Student: The target is a nucleotide-binding universal stress protein of the UspA family from Cocleimonas, or possibly one domain of it: MLNKILVPVDIATPLTTKALLEAANEMALKFDSKIRIISVIPDYGMPLVASFFPEHAQDQIKEETRKKVTELAEQYITTDVKISVIKGPKRVNAILKVVEETTPDLVMLGCRRKNSRDEQRLLGSTTLAVTDRAHCSVMVVRREAED

The starting design is a 94-residue minibinder: MEEKKKESFVLKYEVVNKNTGEKNMIEIEVNPDKNEVRLKLEKEKITIKFILEEEISLEEAEKLLEDLGEEIVDIIVLLLNLDVPSLIKKEVKQ

The two are predicted to dock like this:
């Protein structure tokens, strides 16, 4: 039964996120599911990369990301939703860690079209890796091509 | 023969805000001769320099540039989409 749905979003892809959240809302309404939205922000894996940013920058990035995700959720989700912003150098690993910690019944992933150099791949690397490695059902929400 | 100077390695990225269509050029340079790394954002007119603690070979400089590119570009794109590029360290503007 679809009681808990995990929805990783990427705020850099607004059309993909719109399609994803609309689909998640429909699923939650039909199955009376609880939605958890997560957004993964980059963690500074290299000390040198951290040197380019002030000490408080990650907290501010996290807060601004939470605000943006909350706005998107308010726009597209009509049921109760939990929102978490987590740090991780690799999006796949962060998503899989949340799957292990929260044991969702379904992970819903967006699928965006890559630039023309990546047209041969129907799915992005995050989508492929989560689908392969998650210990729960995975749904890939495809965005309709525009023009 | 290894008489030539260490060369700098430069990557340039054009990033586009998908919501607005605005373009920005990100440049990352690793210069082993100066033992420094430089990050430049053209639209924001930001340049940041860091001196490495240890000398690096040309091979290490190239690898460092690749690793930096992988981490920095994702962060910069995020900052631009959040409209907070000011969170990147800047030299004092006075």
């Amino acid at each position: 039964m679809l009681n808990k749905i995990l929805v990783p979003v990427d705020i850099a892809t607004p059309l993909t996120t719109k399609a994803l959240l609309e689909a998640a809302n429909e699923m939650a309404l039909k199955f009376d599911s609880k939605i958890r939205i997560i957004s993964v922000i980059p963690d500074y894996g290299m000390p040198l990369v951290a040197s380019f940013f002030p000490e408080h920058a990650q907290d501010q990035i996290k807060e601004e990301t939470r605000k943006k995700v909350t706005e998107l959720a308010e726009q597209y989700i009509t049921t109760d939703v939990k929102i978490s912003v987590i740090k991780g150098p690799k999006r796949v690993n962060a998503i899989l860690k949340v799957v292990e910690e929260t044991t969702p019944d379904l992970v819903m992933l967006g699928c965006r079209r890559k630039n023309s150099r990546d047209e041969q791949r129907l799915l992005g690397s995050t989508t492929l890796a989560v689908t392969d490695r998650a210990h729960c059902s995975v749904m890939v929400v495809r965005r309709e091509a525009e023009d | 023969m290894e008489e030539k100077k260490k060369e700098s390695f430069v990557l340039k990225y054009e990033v586009v805000n998908k919501n607005t269509g605005e373009k920005n050029m990100i440049e990352i340079e690793v210069n082993p001769d100066k033992n420094e790394v430089r990050l430049k954002l053209e639209k924001e007119k930001i340049t940041i320099k860091f001196i490495l603690e240890e000398e690096i070979s040309l091979e290490e400089a190239e690898k460092l540039l690749e690793d930096l590119g992988e981490e920095i570009v994702d962060i910069i794109v995020l900052l631009l989409n959040l409209d907070v590029p000011s969170l990147i360290k800047k030299e004092v503007k006075q």

Where do they meet?

Tutor: The site centers on a hydrophobic stretch of the target: Met46, Leu48, Val49, Phe52 and Phe53. It continues across Ile41, Pro42 and Tyr44 to the Ile11 loop and the helix bearing Ile61. The binder covers it with a helix and several strands. All structures and outcomes here are computed, with none checked by experiment.

Student: What happens when the binder has valine in place of Phe50, glutamine in place of Leu79 and lysine in place of Ser86?

Tutor: Phe50 touches target Leu48 and Ser51, Leu79 touches target Phe53 and Ile61, and Ser86 has no steady partner. The mutant scores below the starting design. It cannot be placed reliably on the target, so its contacts offer no explanation.

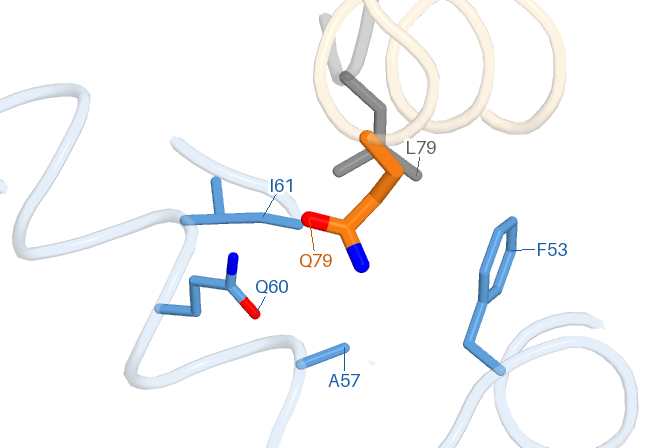
Glutamine in place of Leu79 near target Phe53 and Ile61, with the old side chain gray, the new one orange and target residues blue. Here and below, any dashes link polar atoms that lie close in one sampled model; the description keeps to bonds found in a majority of the models.

Student: And tryptophan in place of Val37, phenylalanine in place of Leu39 and histidine in place of Leu78?

Tutor: The strand residues Val37 and Leu39 meet target Leu48 and Phe52, respectively. Leu78, on the helix, nestles among target Ile11, Ile41, Pro42 and Ile61. Predicted binding is weaker, with no dependable pose. Crowding by larger rings or histidine's polarity could be responsible.

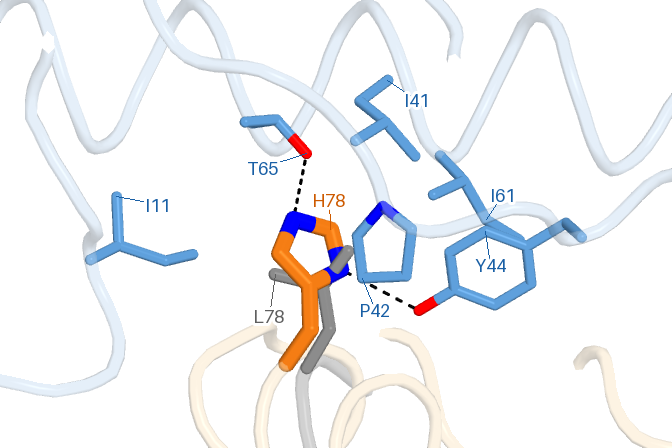
Histidine in place of Leu78, with target Ile11, Ile41, Pro42 and Ile61.

Student: What about asparagine in place of Leu82 alone?

Tutor: Leu82 rests against target Ile11 and Glu64 near the end of the binder's helix. The mutation is predicted to be harmful. The pose becomes uncertain, but a shorter, polar side chain plausibly covers Ile11 poorly.

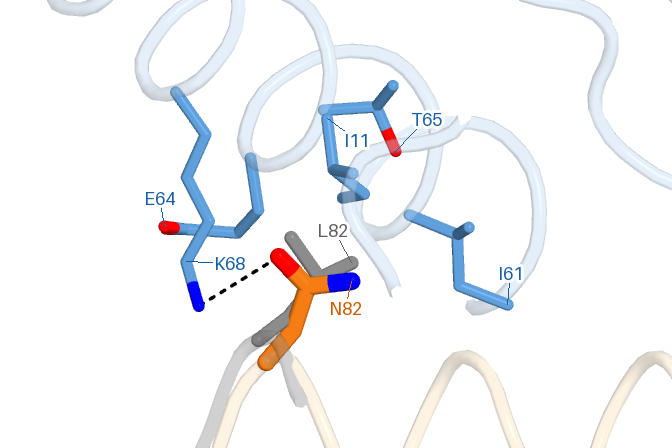
Asparagine in place of Leu82, with target Ile11, Glu64 and Lys68.

Student: And valine in place of Phe50 by itself?

Tutor: This removes the ring lying against target Leu48 and Ser51. The mutant scores above the start and becomes the best design so far. Val50 keeps both partners and adds target Phe52. Binder Leu52 now reaches target Leu48, while binder Val37 loses it and binder Lys89 stops packing against target Ser51. Valine suits strands, and its smaller size may let the surfaces settle together.

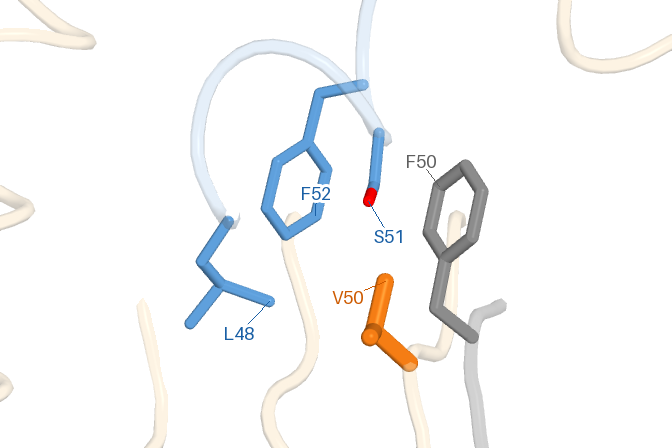
Valine in place of Phe50, with target Leu48, Ser51 and Phe52.

Student: Keeping Val50, what about asparagine in place of Asp74, glutamine in place of Asn81 and lysine in place of Ser86?

Tutor: Only Asn81 has a steady partner, target Ala12. Predicted binding is far weaker than for the best design so far. No reliable pose emerges, and the blame cannot be assigned to one mutation.

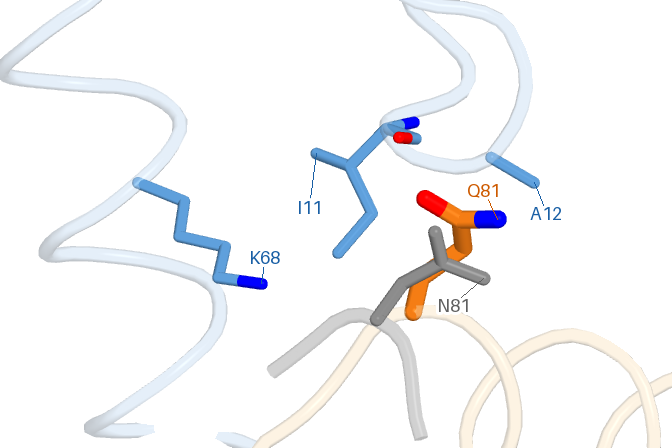
Glutamine in place of Asn81, with target Ile11, Ala12 and Lys68.

Student: How about glutamate in place of Leu39, phenylalanine in place of Val50 and serine in place of Lys90?

Tutor: Leu39 touches target Phe52, Val50 touches target Leu48, Ser51 and Phe52, and Lys90 grazes target Pro54. This mutant is inferior by the score, and its placement is uncertain. It reverses the earlier gain and puts a charge where an aromatic ring needs covering; both probably cost something.

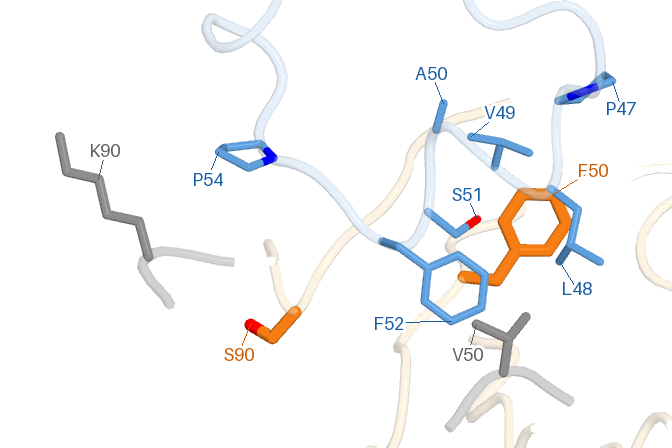
Phenylalanine in place of Val50 and serine in place of Lys90, laid onto the earlier pose beside target Leu48, Phe52 and Pro54.

Student: What of lysine in place of Ile48, tyrosine in place of Leu78 and valine in place of Ile88?

Tutor: Ile48 meets target Phe52, Ile88 meets target Phe53, and Leu78 sits among target Ile11, Ile41, Pro42 and Ile61. Predicted binding is stronger, so all three mutations carry forward. Each position keeps its partners, and Tyr78 also touches and hydrogen-bonds to target Thr65. A ring that preserves hydrophobic packing while its hydroxyl reaches a polar neighbor is a likely explanation, though tyrosine is not tested alone.

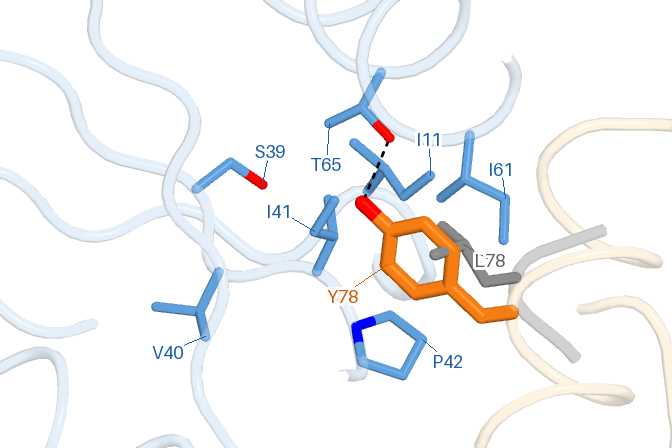
Tyrosine in place of Leu78, with target Ile11, Ile41, Pro42, Ile61 and Thr65.

Student: Next, lysine in place of Asn19, glycine in place of Lys45 and glutamine in place of Asn81?

Tutor: Asn19, in a loop, touches target Pro14, Asn81 touches target Ala12, and Lys45 has no regular contact. The combination is predicted to be harmful. Lys19 loses Pro14, Gln81 retains Ala12, and Gly45 adds nothing. The lost contact may matter, or flexible glycine may loosen its strand.

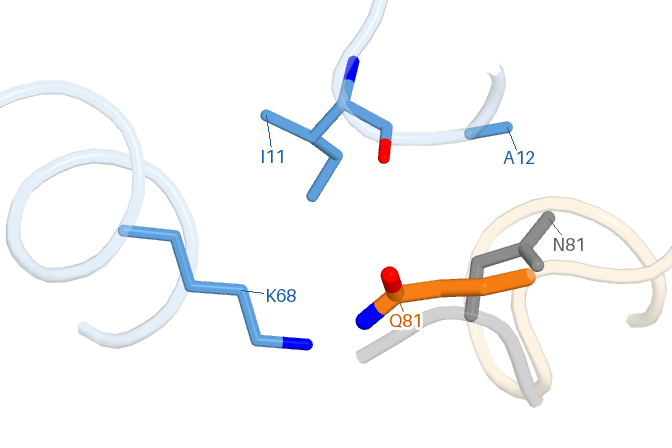
Glutamine in place of Asn81, beside target Ile11, Ala12 and Lys68.

Student: And arginine in place of Lys48, aspartate in place of Asn81 and phenylalanine in place of Leu87?

Tutor: The existing residues contact target Phe52, Ala12 and Gln60, respectively. The mutant scores below the best design so far. Arg48 and Asp81 hold their partners, but Phe87 leaves Gln60 and only brushes target Phe53 and Pro54. That exchange, or the new charge beside Ala12, may explain the decline.

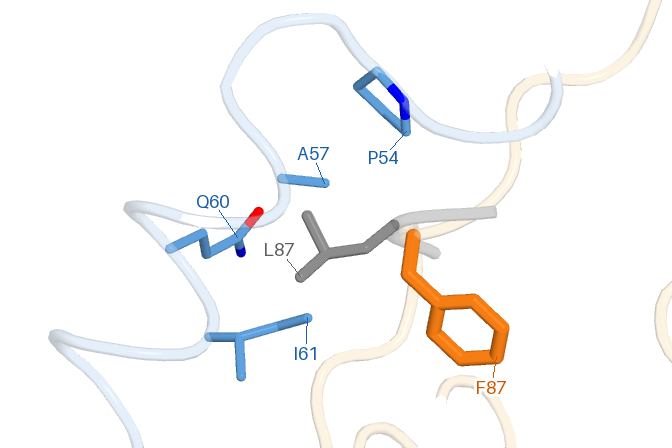
Phenylalanine in place of Leu87, with target Pro54 and Gln60.

Student: What about lysine in place of Arg38, threonine in place of Ser57 and isoleucine in place of Val92?

Tutor: None of these consistently touches the target. The set is predicted to be harmless, scoring about the same, and is not kept. Lys38 skims target Phe52 and Ile92 lies against target Phe53, but these conservative changes apparently add little.

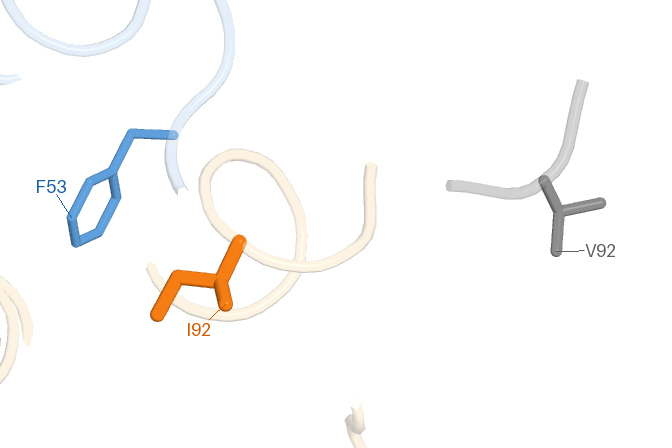
Isoleucine in place of Val92 near target Phe53, with the old binder laid onto the new pose.

Student: And isoleucine in place of Met25, glutamate in place of Asp67 and glutamine in place of Asn81?

Tutor: Met25 has no steady partner, Asp67 touches target Met46, and Asn81 touches target Ala12. Predicted binding is essentially unchanged, and the best design so far stands. The contacts stay the same too. Gln81 thus seems tolerable, which points toward its companions in the earlier losses.

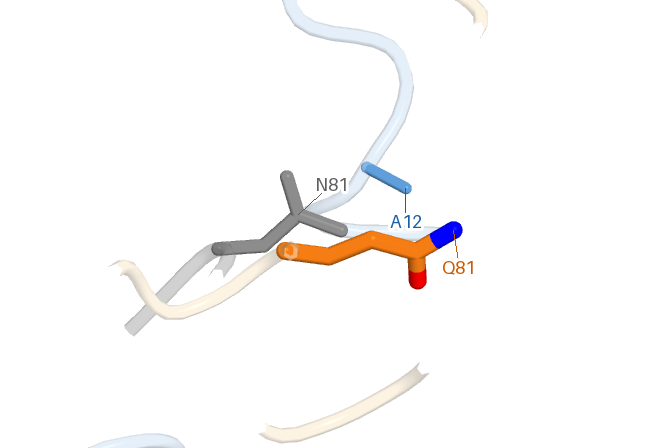
Glutamine in place of Asn81, next to target Ala12.

Student: How do glycine in place of Lys6 and isoleucine in place of Leu68 fare?

Tutor: Lys6 is a loop residue without lasting target contact, while Leu68, on the helix, meets target Met46 and Leu48. The pair is predicted to be helpful, and both are kept. Ile68 adds target Val49, although binder Glu71 loses its packing against target Gly45 and its hydrogen bond to the backbone of target Met46. Isoleucine's branching may fit this hydrophobic patch better, but Gly6 could contribute indirectly.

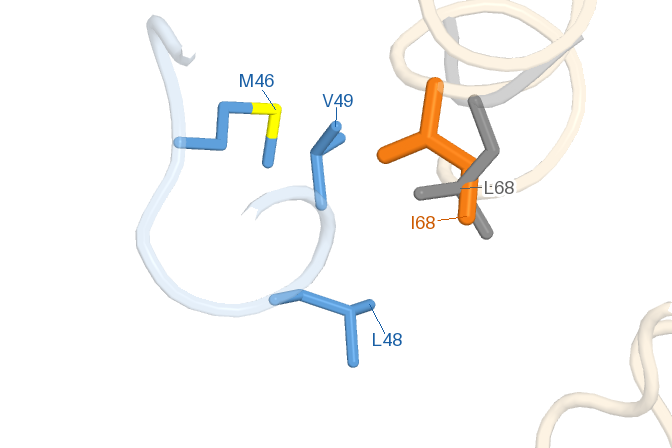
Isoleucine in place of Leu68, with target Met46, Leu48 and Val49.

Student: What about serine in place of Glu42, proline in place of Glu71 and lysine in place of Ser86?

Tutor: Only Glu71 steadily engages the target, hydrogen-bonding to the Gly45 backbone and touching Val49. Predicted binding is weaker. Pro71 keeps Val49 but lacks the hydrogen bond, and the pose shifts. Binder Asp74 gains a salt bridge to target Lys90, while Tyr78 loses target Ile11 and its bond to Thr65, and Leu79 loses target Ile61. Those losses probably outweigh the bridge.

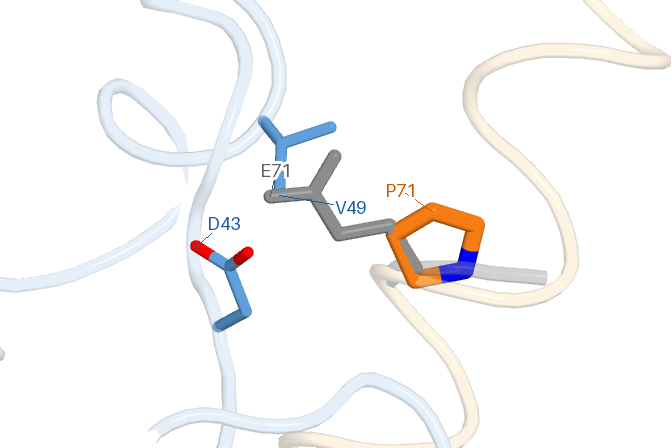
Proline in place of Glu71 near target Asp43 and Val49, with the old binder laid onto the new pose.

Student: And glutamine in place of Leu79 on its own?

Tutor: Leu79 lies against target Phe53 and Ile61. The mutant is inferior by the score. Gln79 keeps both and hydrogen-bonds to target Tyr44, so in this setting the bond seemingly fails to repay the cost of putting an amide among hydrophobic groups.

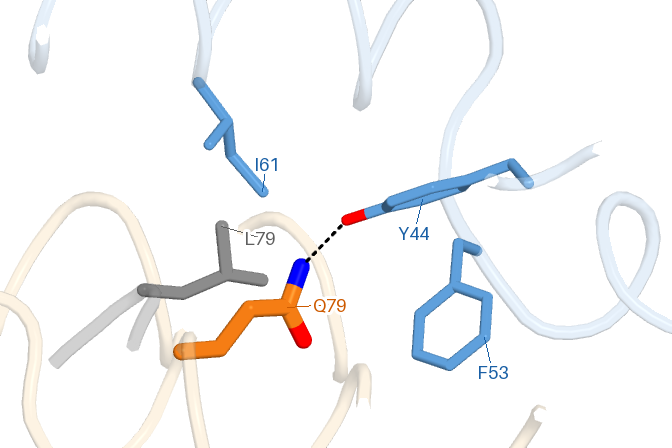
Glutamine in place of Leu79, with target Tyr44, Phe53 and Ile61.

Student: What about proline in place of Glu71, glutamine in place of Leu79 and lysine in place of Asp83?

Tutor: Glu71 engages target Gly45 and Val49, Leu79 meets target Phe53 and Ile61, and Asp83 has no steady partner. This mutant scores far above the best design so far and replaces it. The pose shifts: binder Pro85 now rests on target Ala12 and Pro14, and binder Ser86 forms a backbone-to-backbone hydrogen bond with Ala12, while Val50 loses target Ser51. Pro71 just grazes Val49, Gln79 retains Phe53 and Ile61, and Lys83 has no lasting contact.

The gain probably comes from repositioning against the target's Ala12 loop. Two of these mutations appear in losing mutants, so context seems to matter, but Lys83 is not tested alone and cannot take sole credit.

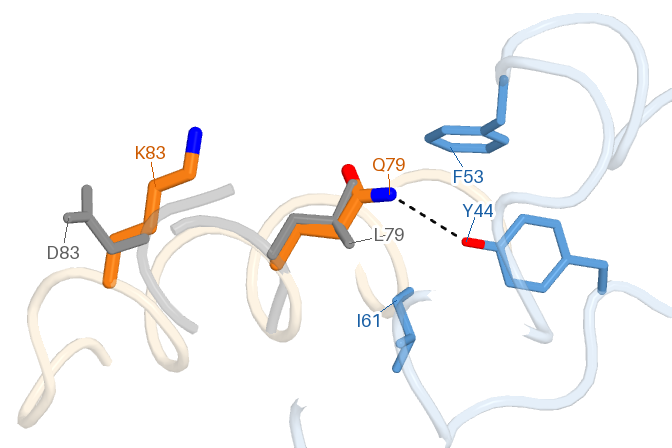
Glutamine in place of Leu79 and lysine in place of Asp83, with target Tyr44, Phe53 and Ile61.

Student: From there, what does asparagine in place of Asp74 do?

Tutor: Asp74 sits on the helix without a steady target contact. Predicted binding is far weaker. Asn74 brushes target Pro42, binder Leu82 loses a backbone hydrogen bond to target Lys68, and binder Pro85 loses target Ala12 and Pro14. The negative charge may help orient the binder from a distance; contacts at position 74 do not explain so large a drop.

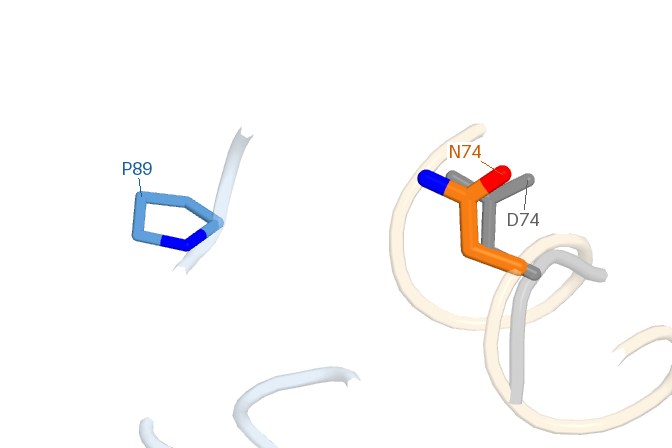
Asparagine in place of Asp74, with target Pro89.

Student: Which design is best overall?

Tutor: The one carrying Gly6, Lys48, Val50, Ile68, Pro71, Tyr78, Gln79, Lys83 and Val88. It scores far above the start, and its interface is predicted with confidence: MEEKKGESFVLKYEVVNKNTGEKNMIEIEVNPDKNEVRLKLEKEKITKKVILEEEISLEEAEKLLEDIGEPIVDIIVYQLNLKVPSLVKKEVKQ

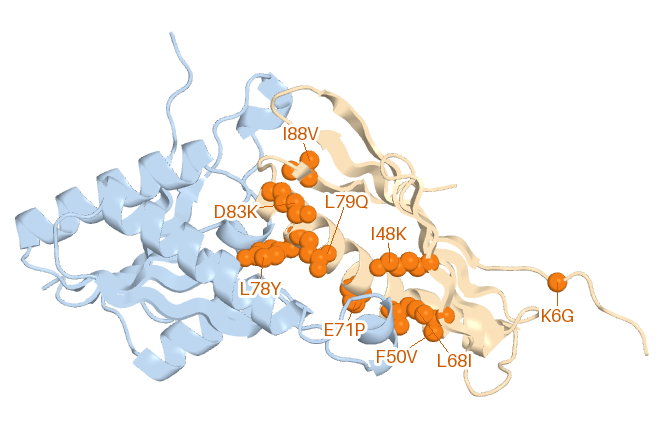
The final complex, with the target pale blue, the binder pale orange and side chains that differ from the start as orange spheres.

Student: So what does this target want from a binder?

Tutor: The predictions favor broad hydrophobic coverage. Binder Val37, Leu39, Val50, Leu52 and Leu64 cover target Leu48 and Phe52, with valine preferred over phenylalanine at 50. Binder Lys48 both lies against Phe52 and hydrogen-bonds to its backbone. On the binder's helix, Ile68, Ile72, Ile75 and Ile76 supply branched side chains for the target's hydrophobic residues between Pro42 and Phe53.

Further along, they favor a design with tyrosine at 78 reaching target Thr65, leucine at 82 against target Ile11, and Pro85 and Ser86 meeting the target's Ala12 loop. Gln79 is favored only alongside Pro71 and Lys83. They argue against asparagine at 82, glutamine alone at 79, and trading Asp74's charge for an amide. More tentatively, since these occur only in combinations, they discourage bulky rings at 37 and 39, a charge at 39, and lysine at 86.